User: The target is preprotein translocase subunit SecB from Eubacteriaceae.

Target sequence: MSDQIKPLDNFFLLNYSIVKFDFSSDFAEYKAEDPEITRKFNVNNEIVDVSKKEDGFYATIIVNMNLSIQSDHQNLFLNSSIIGSFYSDQMEQEEFEHTFKTFGCSSLYELLKSTTHNFLSQAVPGDRIILPFIKFQE

Starting minibinder: MKSKLKIRLPLSPLAKFRPKNIKFKIKKFFSKNPKFKKAYSFAIAFLNFAYRQAKQQGYDPNIRIEISLSDGKLKVRLSLDLQKQK

Computed backbone of the complex, before any changes:
């Protein structure tokens, strides 16, 4: 019998959307090796709602990302937010809360990161801006 | 000596705000800087896509565009965020 990759069946992303996107740029060429550049990057989350309904648990969270790249010759900001909703009918409350706070947030961050990489690759001339991995913990 | 222009452009299909002087200065800047025009045009298209996606999911997004041209240097701010829920 062959091994198969199967979809996860106990935790679901129901929907997501970018709900904040605040981009400011002077369109200067980005040089990743420039020692004069100051880089600041912050990520946080907000739990919007957690509920138990007849058919399972639901949660809605926001992941916020703030990027700043500044020097005498460059001013770039990108502040963005992604909202997403999660569902499970196969977890107890404590497991569901742990899962959406860690795996759920990481998944939303990676979606926002991928979108951000695609956006910046087109909107910022020069070298690519690569965002780090983020470990979400309770 | 200070020359600073700031405009906000709604992305409504019915938006008719067209300030003649700032549009001409922006067009002139982009003709001298085609890489910036391409990057700006992509950023506008992306913002429109994100607006439509948020609307389809029941949110009430708002888009703002701010353009500042000072001493021959262009700065652009493109914002999408939610208005307060009704």
């Amino acid at each position: 019998m062959s091994d198969q990759i199967k979809p996860l069946d106990n935790f679901f992303l129901l929907n997501y959307s970018i709900v904040k996107f605040d981009f400011s740029s002077d369109f200067a060429e980005y040089k990743a090796e420039d020692p004069e550049i100051t880089r600041k990057f912050n990520v946080n989350n907000e739990i919007v709602d957690v509920s138990k309904k007849e058919d399972g648990f639901y949660a809605t969270i926001i992941v916020n990302m703030n990027l700043s790249i500044q020097s005498d010759h460059q001013n770039l900001f990108l502040n963005s937010s992604i909202i997403g909703s999660f569902y499970s009918d196969q977890m107890e409350q404590e497991e569901f809360e742990h899962t959406f706070k860690t795996f759920g947030c990481s998944s939303l961050y990676e979606l926002l990161k991928s979108t951000t990489h695609n956006f910046l690759s087109q909107a910022v001339p020069g070298d690519r801006i690569i965002l780090p991995f983020i470990k979400f913990q309770e | 000596m200070k020359s600073k222009l700031k405009i906000r452009l709604p992305l409504s299909p019915l938006a008719k705000f067209r300030p003649k002087n700032i549009k001409f200065k922006i067009k002139k800047f982009f003709s001298k800087n085609p890489k910036f025009k391409k990057a700006y045009s992509f950023a506008i298209a992306f913002l429109n896509f994100a607006y439509r996606q948020a609307k389809q999911q029941g949110y009430d997004p708002n888009i703002r565009i701010e353009i500042s041209l000072s001493d021959g240097k262009l700065k652009v701010r493109l914002s999408l965020d939610l208005q307060k829920q009704k």

Nothing here is measured: all structures and effects on binding are computed predictions.

For the first step, rate the binder substitutions L80->F and L82->F together as positive, negative or null for affinity.

Expert: Strongly negative, most likely. Both leucines sit on the binder's second strand and lean on target V19, with L80 pairing its backbone with target F21 and L82 with V19. With the phenylalanines, no reliable complex is predicted. The rings may crowd this strand pairing, though neither can be blamed individually.

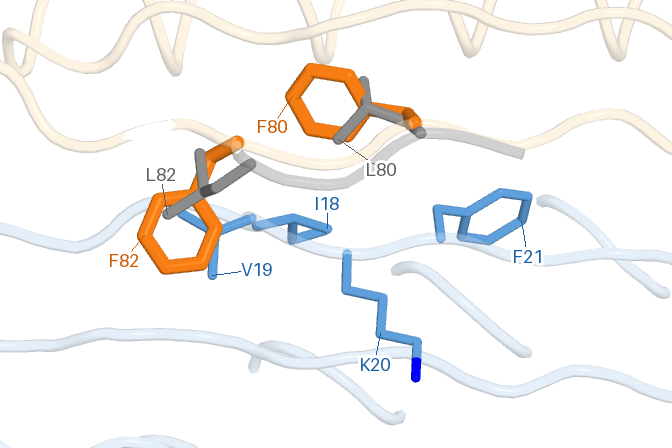
L80->F and L82->F beside target V19 and F21, with old side chains gray, new ones orange and target residues blue. Here and below, any dashes link polar atoms that lie close in one sampled model; a bond that most other predictions lack is treated as absent in the text.

User: Can I order F42->T without worrying about losing binding?

Expert: No, binding likely drops. F42, on the binder's second helix, rests against target F119 and Q122. Threonine keeps only Q122, probably being too short and polar to cover F119. Binder S79 also loses its hydrogen bond to target D22.

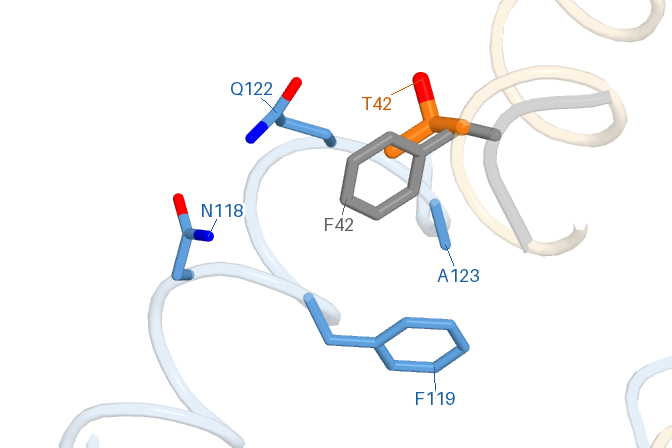
F42->T near target F119, Q122 and A123.

User: For L80->I, which way does binding move?

Expert: Sharply downward, by prediction. Leucine's contacts with target V19 and F21 give way to a complex that cannot be placed with confidence. Isoleucine normally suits strands, and the contacts don't explain this result.

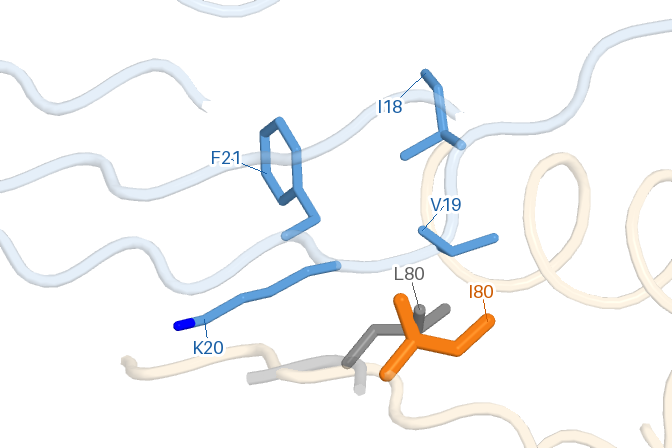
L80->I beside target V19 and F21.

User: True or false: V76->I strengthens binding.

Expert: False; predicted binding is essentially unchanged. On the second strand, either residue pairs its backbone with target S25 and lies against target F27. The extra carbon finds no new partner, and the starting design stays.

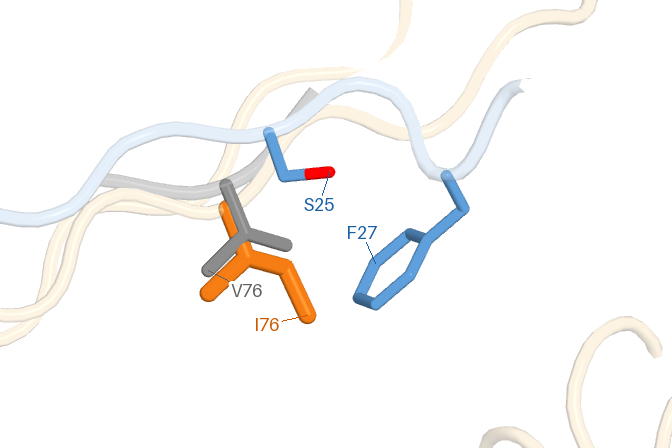
V76->I beside target S25 and F27.

User: Rate R77->H as positive, negative or null for affinity.

Expert: Negative, most likely. Binder R77, on the same strand, forms a salt bridge with target D22 and lies over S24. The shorter, mostly neutral histidine only grazes them in this design, which may account for the drop.

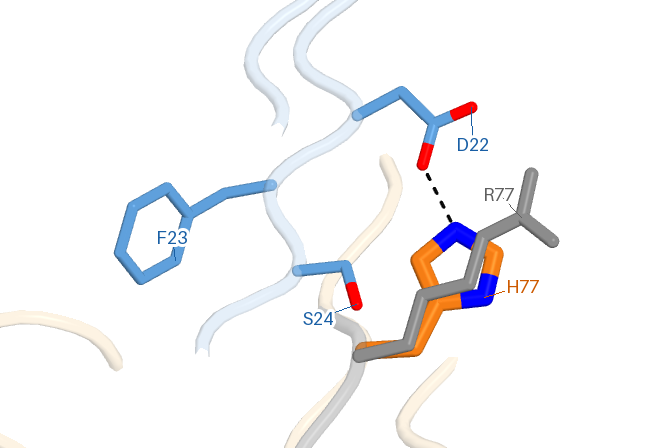
R77->H across from target D22, F23 and S24.

User: Can I order A50->R with L78->I without risking binding?

Expert: Yes, binding should improve, and this becomes the best design so far. On the strand, I78 keeps the backbone pairing with target F23 and now also packs against it. On the second helix, A50 only brushes target I18, and arginine brushes both I18 and T115. Binder Q57 gains a hydrogen bond to target S17, while a few contacts fade, including binder L80 with target V19. Better packing on F23 is a plausible cause, but neither substitution is tested alone.

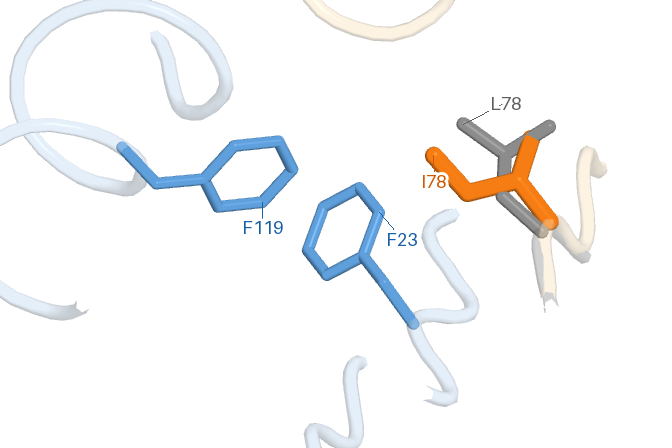
L78->I with target F23 and F119.

User: With those carried forward, which way does R77->H move binding?

Expert: Downward: predicted binding deteriorates. Histidine now hydrogen-bonds to target D22 and keeps S24, but gives up arginine's salt bridge and its contact with the target's own F77. Here that seems a poor trade.

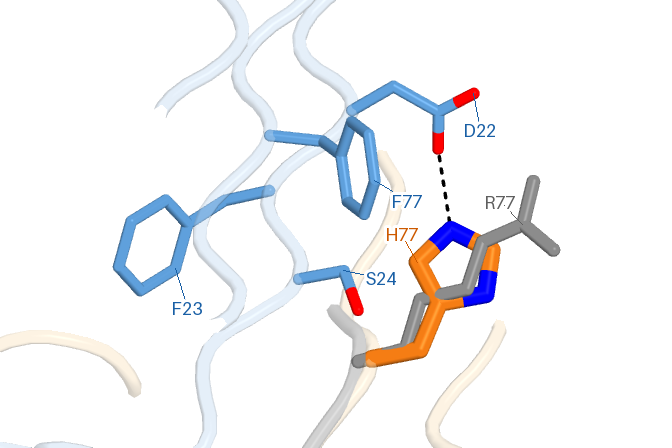
Binder R77->H near target D22, S24 and F77.

User: True or false: F46->Y with L82->F strengthens binding.

Expert: False; binding is expected to weaken. On the second helix, tyrosine meets the same target residues as F46: F21, T115 and F119. F82 still touches target V19 but loses the backbone pairing with it. A frayed strand end or a hydroxyl in a greasy site could each be responsible.

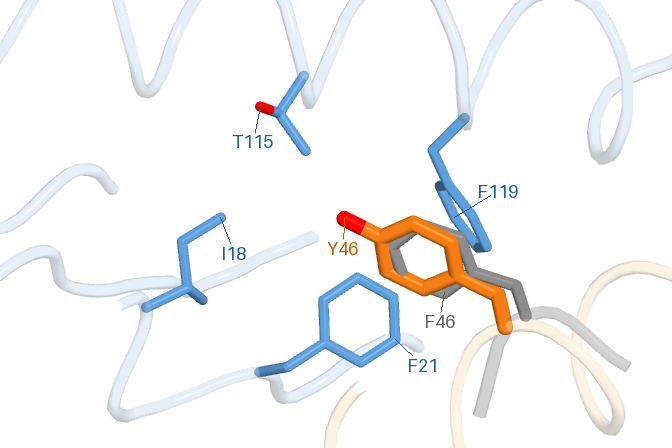
F46->Y among target I18, F21, T115 and F119.

User: Rate V76->I on the best design so far: positive, negative or null?

Expert: Positive, most likely, so it is carried forward. Like valine, isoleucine has backbone hydrogen bonds to target S24 and S25 and touches F27. The difference lies around it: binder F29 and F30, on the first helix, and L74 close in on F27 as binder A39 lets go. The larger side chain may help organize this hydrophobic cluster, a benefit not seen in the starting design.

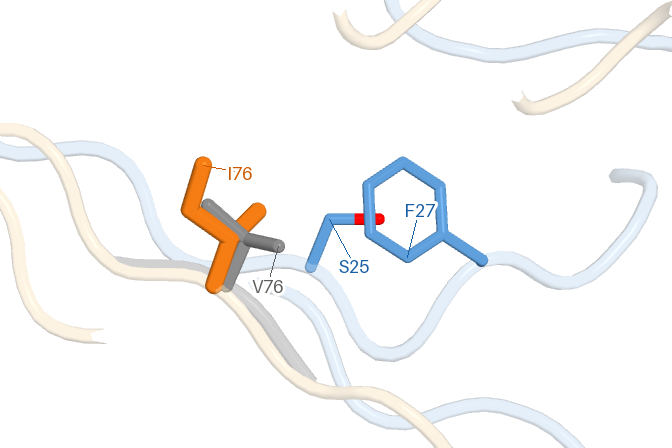
V76->I next to target S25 and F27.

User: Can I order R77->E, I78->S and D81->N together without losing binding?

Expert: No, binding likely drops a long way. All lie on the second strand. Glutamate loses the salt bridge and brings a negative charge near target D22. Serine hydrogen-bonds to the backbone of target F23 but abandons isoleucine's packing on F23 and F119. Position 81 makes only glancing contact either way. Binder F29 and F30 also leave target F27. The lost charge pairing and hydrophobic bulk are likely culprits, in unknown shares.

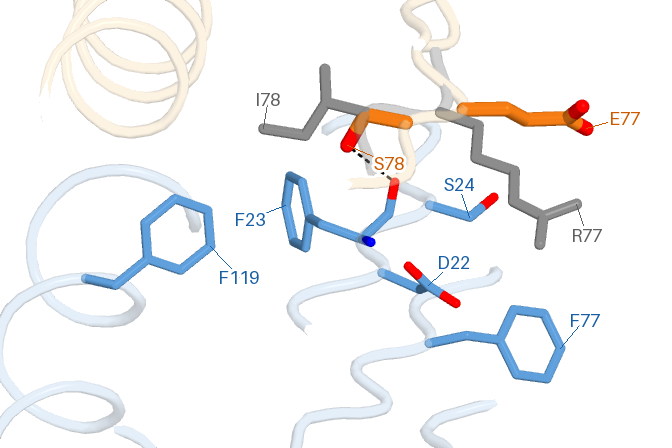
I78->S and R77->E near target D22, F23 and F119.

User: Which way does F42->T move binding now?

Expert: Steeply downward, the predictions say. F42 now spans target F119, Q122 and A123, and threonine reaches only Q122. Binder F29 and F30 release target F27, and binder K35 loses a salt bridge to target E29, suggesting that the ring also steadies neighboring parts of the interface.

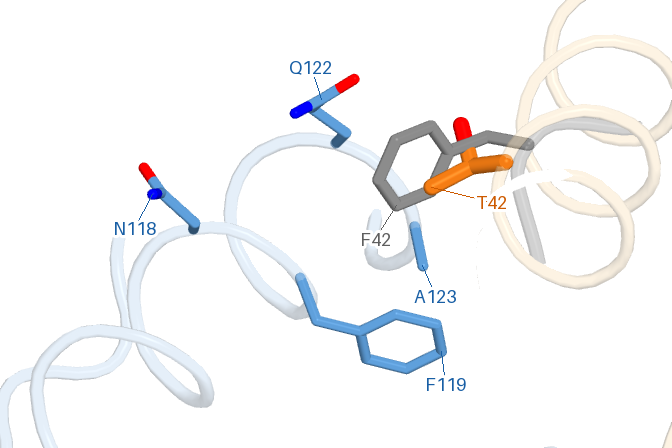
F42->T facing target F119, Q122 and A123.

User: True or false: Q57->N strengthens binding.

Expert: False; modelled binding gets weaker. Q57, on the second helix, hydrogen-bonds to target S17. Asparagine offers the same amide on a chain one carbon shorter and hardly reaches the serine, so length appears to matter.

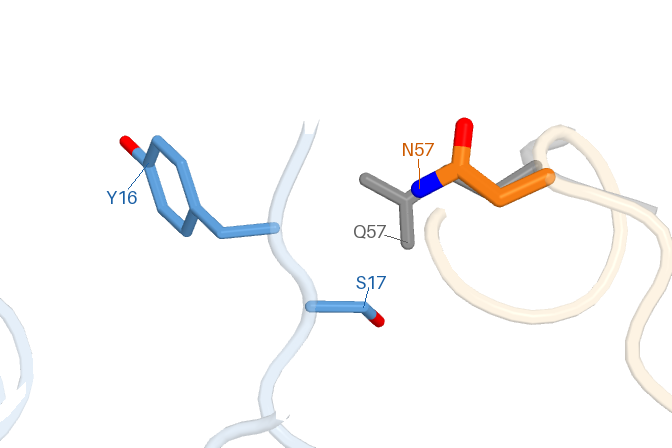
Q57->N beside target Y16 and S17.

User: Rate K38->R, K73->R and L80->I together for affinity.

Expert: Positive, most likely, and all three join the best design so far. On the second strand, K73 merely skims target D72, whereas arginine forms a salt bridge with target D26, hydrogen-bonds to the D72 backbone and rests on H73. Its broad guanidinium group can serve several partners at once. I80 keeps the backbone pairing with target F21 and adds packing against it, so this background accepts a substitution the starting design did not. Position 38, on the second helix, has no lasting target contact before or after. The credit cannot be divided.

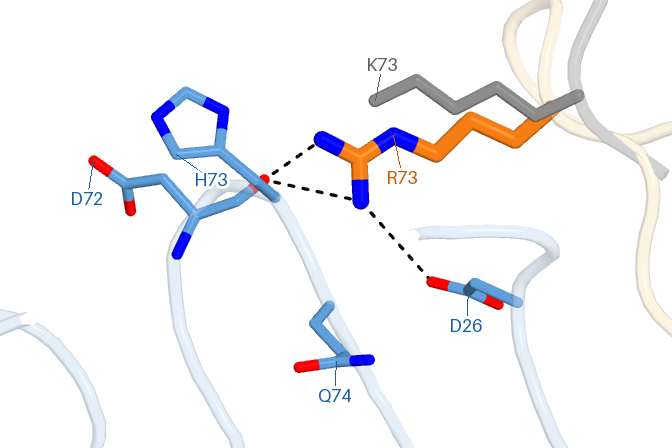
K73->R with target D26, D72 and H73.

User: Can I order R50->N without worrying about binding?

Expert: No, binding likely falls sharply. In the best design so far, R50 hydrogen-bonds to target T115, and with asparagine no dependable complex emerges. It may be too short to reach, but the starting design binds in the model with alanine here, so that is at most a partial explanation.

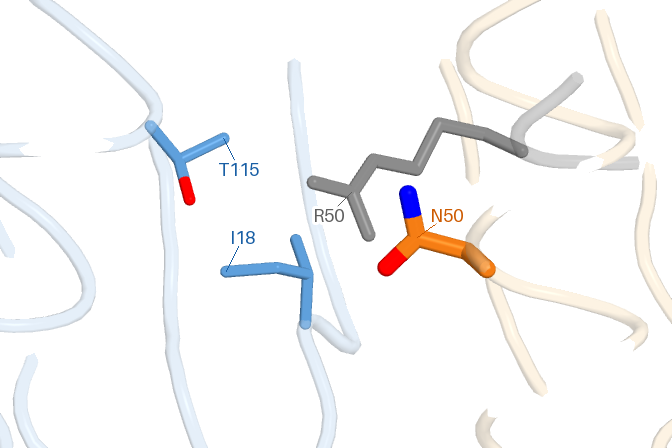
R50->N near target I18 and T115.

User: For F36->I with S79->D, which way does binding go?

Expert: Far downward, as modelled, and the binder shifts on the target. F36, on the second helix, covers target loop residues F27, A28 and P125, while isoleucine keeps only F27. On the strand, S79 sits against target D22, so aspartate brings like charges together. Binder F30 also leaves target F27, and the salt bridge from binder K35 to target E29 breaks. Reduced coverage and repulsion could both contribute.

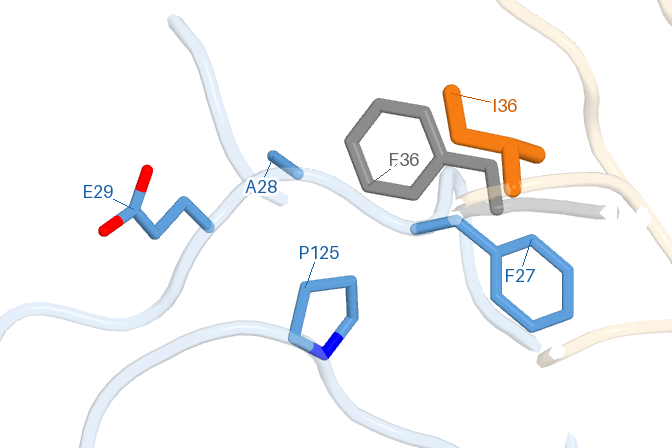
F36->I by target F27, A28 and P125.

User: True or false: F42->T strengthens binding in the current background.

Expert: False; predicted binding gets much weaker. Phenylalanine lies across target F119, Q122 and A123, and the threonine variant yields no trustworthy binding mode. The gains elsewhere apparently cannot replace that ring.

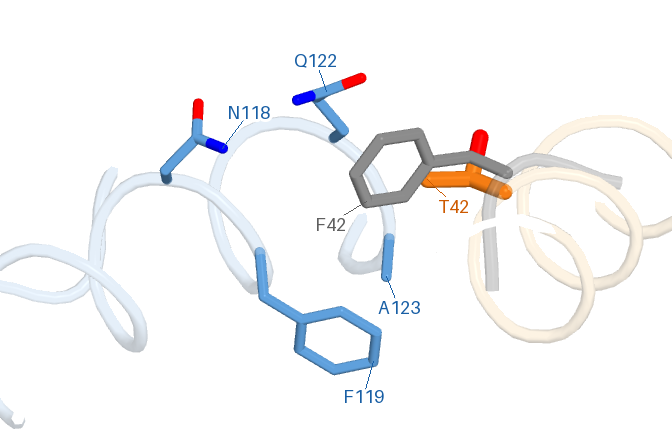
F42->T alongside target N118, F119, Q122 and A123.

User: Rate R77->H on the best design so far: positive, negative or null?

Expert: Positive, most likely, and it is kept. Histidine exchanges the salt bridge with target D22 for a hydrogen bond and stays against S24. Arginine had already lost its contact with target F77 when the last three substitutions came in, so there may be less to give up. Beyond that, the contacts don't explain the reversal.

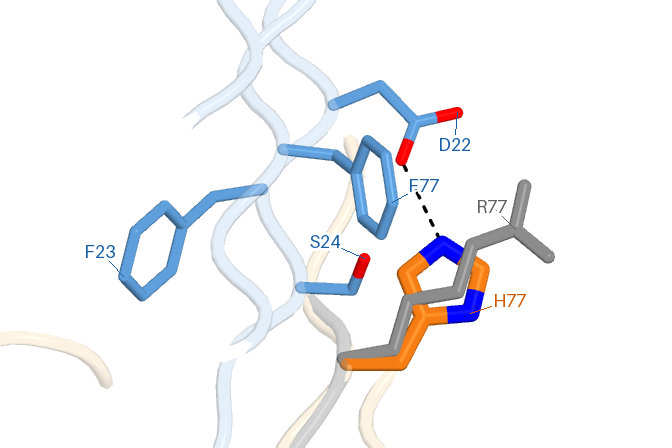
Binder R77->H with target D22, F23, S24 and F77.

User: Can I order F42->T with Y59->F without losing binding?

Expert: No, a large drop is expected. T42 holds target Q122 and A123 but loses F119. Y59, in a binder loop, touches target S17 and V19, and without the hydroxyl only V19 remains. Binder F29 and F30 also come off target F27. The earlier results make T42 a sufficient suspect, leaving the effect of Y59->F unknown.

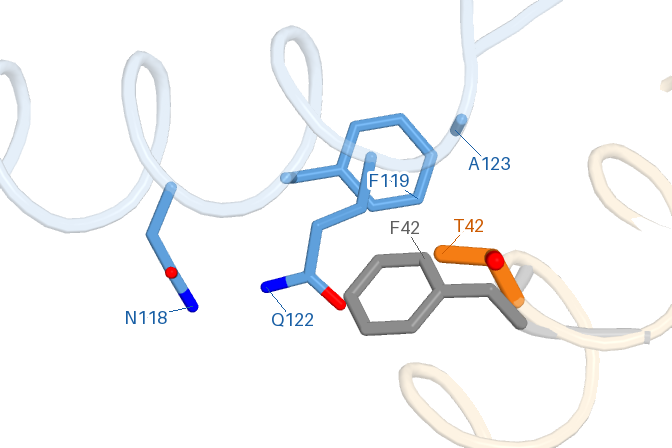
F42->T opposite target F119, Q122 and A123.

User: Which design is best overall, and what does this target want?

Expert: The best carries K38->R, A50->R, K73->R, V76->I, R77->H, L78->I and L80->I. It is predicted to bind far better than the start, with a confidently modelled interface.

Final sequence: MKSKLKIRLPLSPLAKFRPKNIKFKIKKFFSKNPKFKRAYSFAIAFLNFRYRQAKQQGYDPNIRIEISLSDGRLKIHISIDLQKQK

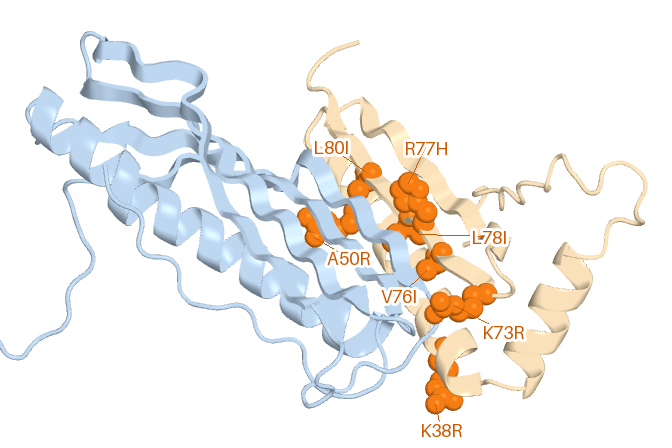
The whole final complex, with the target pale blue, the binder pale orange and side chains that differ from the start as orange spheres.

The predictions favor a binder strand that pairs with the target's strand through backbone hydrogen bonds, from binder 76, 78, 80 and 82 to target S25, F23, F21 and V19. Isoleucine suits 76, 78 and 80, against target F27, F23 and F21, with leucine retained at 82. Facing target D22, they favor arginine or histidine at binder 77, and a small neutral serine remains at 79. Binder R73 reaches the acidic target D26.

On the helices, they favor aromatic bulk: binder F42 and F46 over target F119, and binder F29, F30 and F36 around target F27. Long polar side chains do better than asparagine at binder 50 and 57, near target T115 and S17.

The clearest thing to avoid is shrinking binder F42 to threonine. Acidic residues near target D22, serine at binder 78 and phenylalanine at binder 82 also look unfavorable, though each appears only alongside other substitutions. Background matters too: the predictions favor I76, H77 and I80 only once other changes are in place.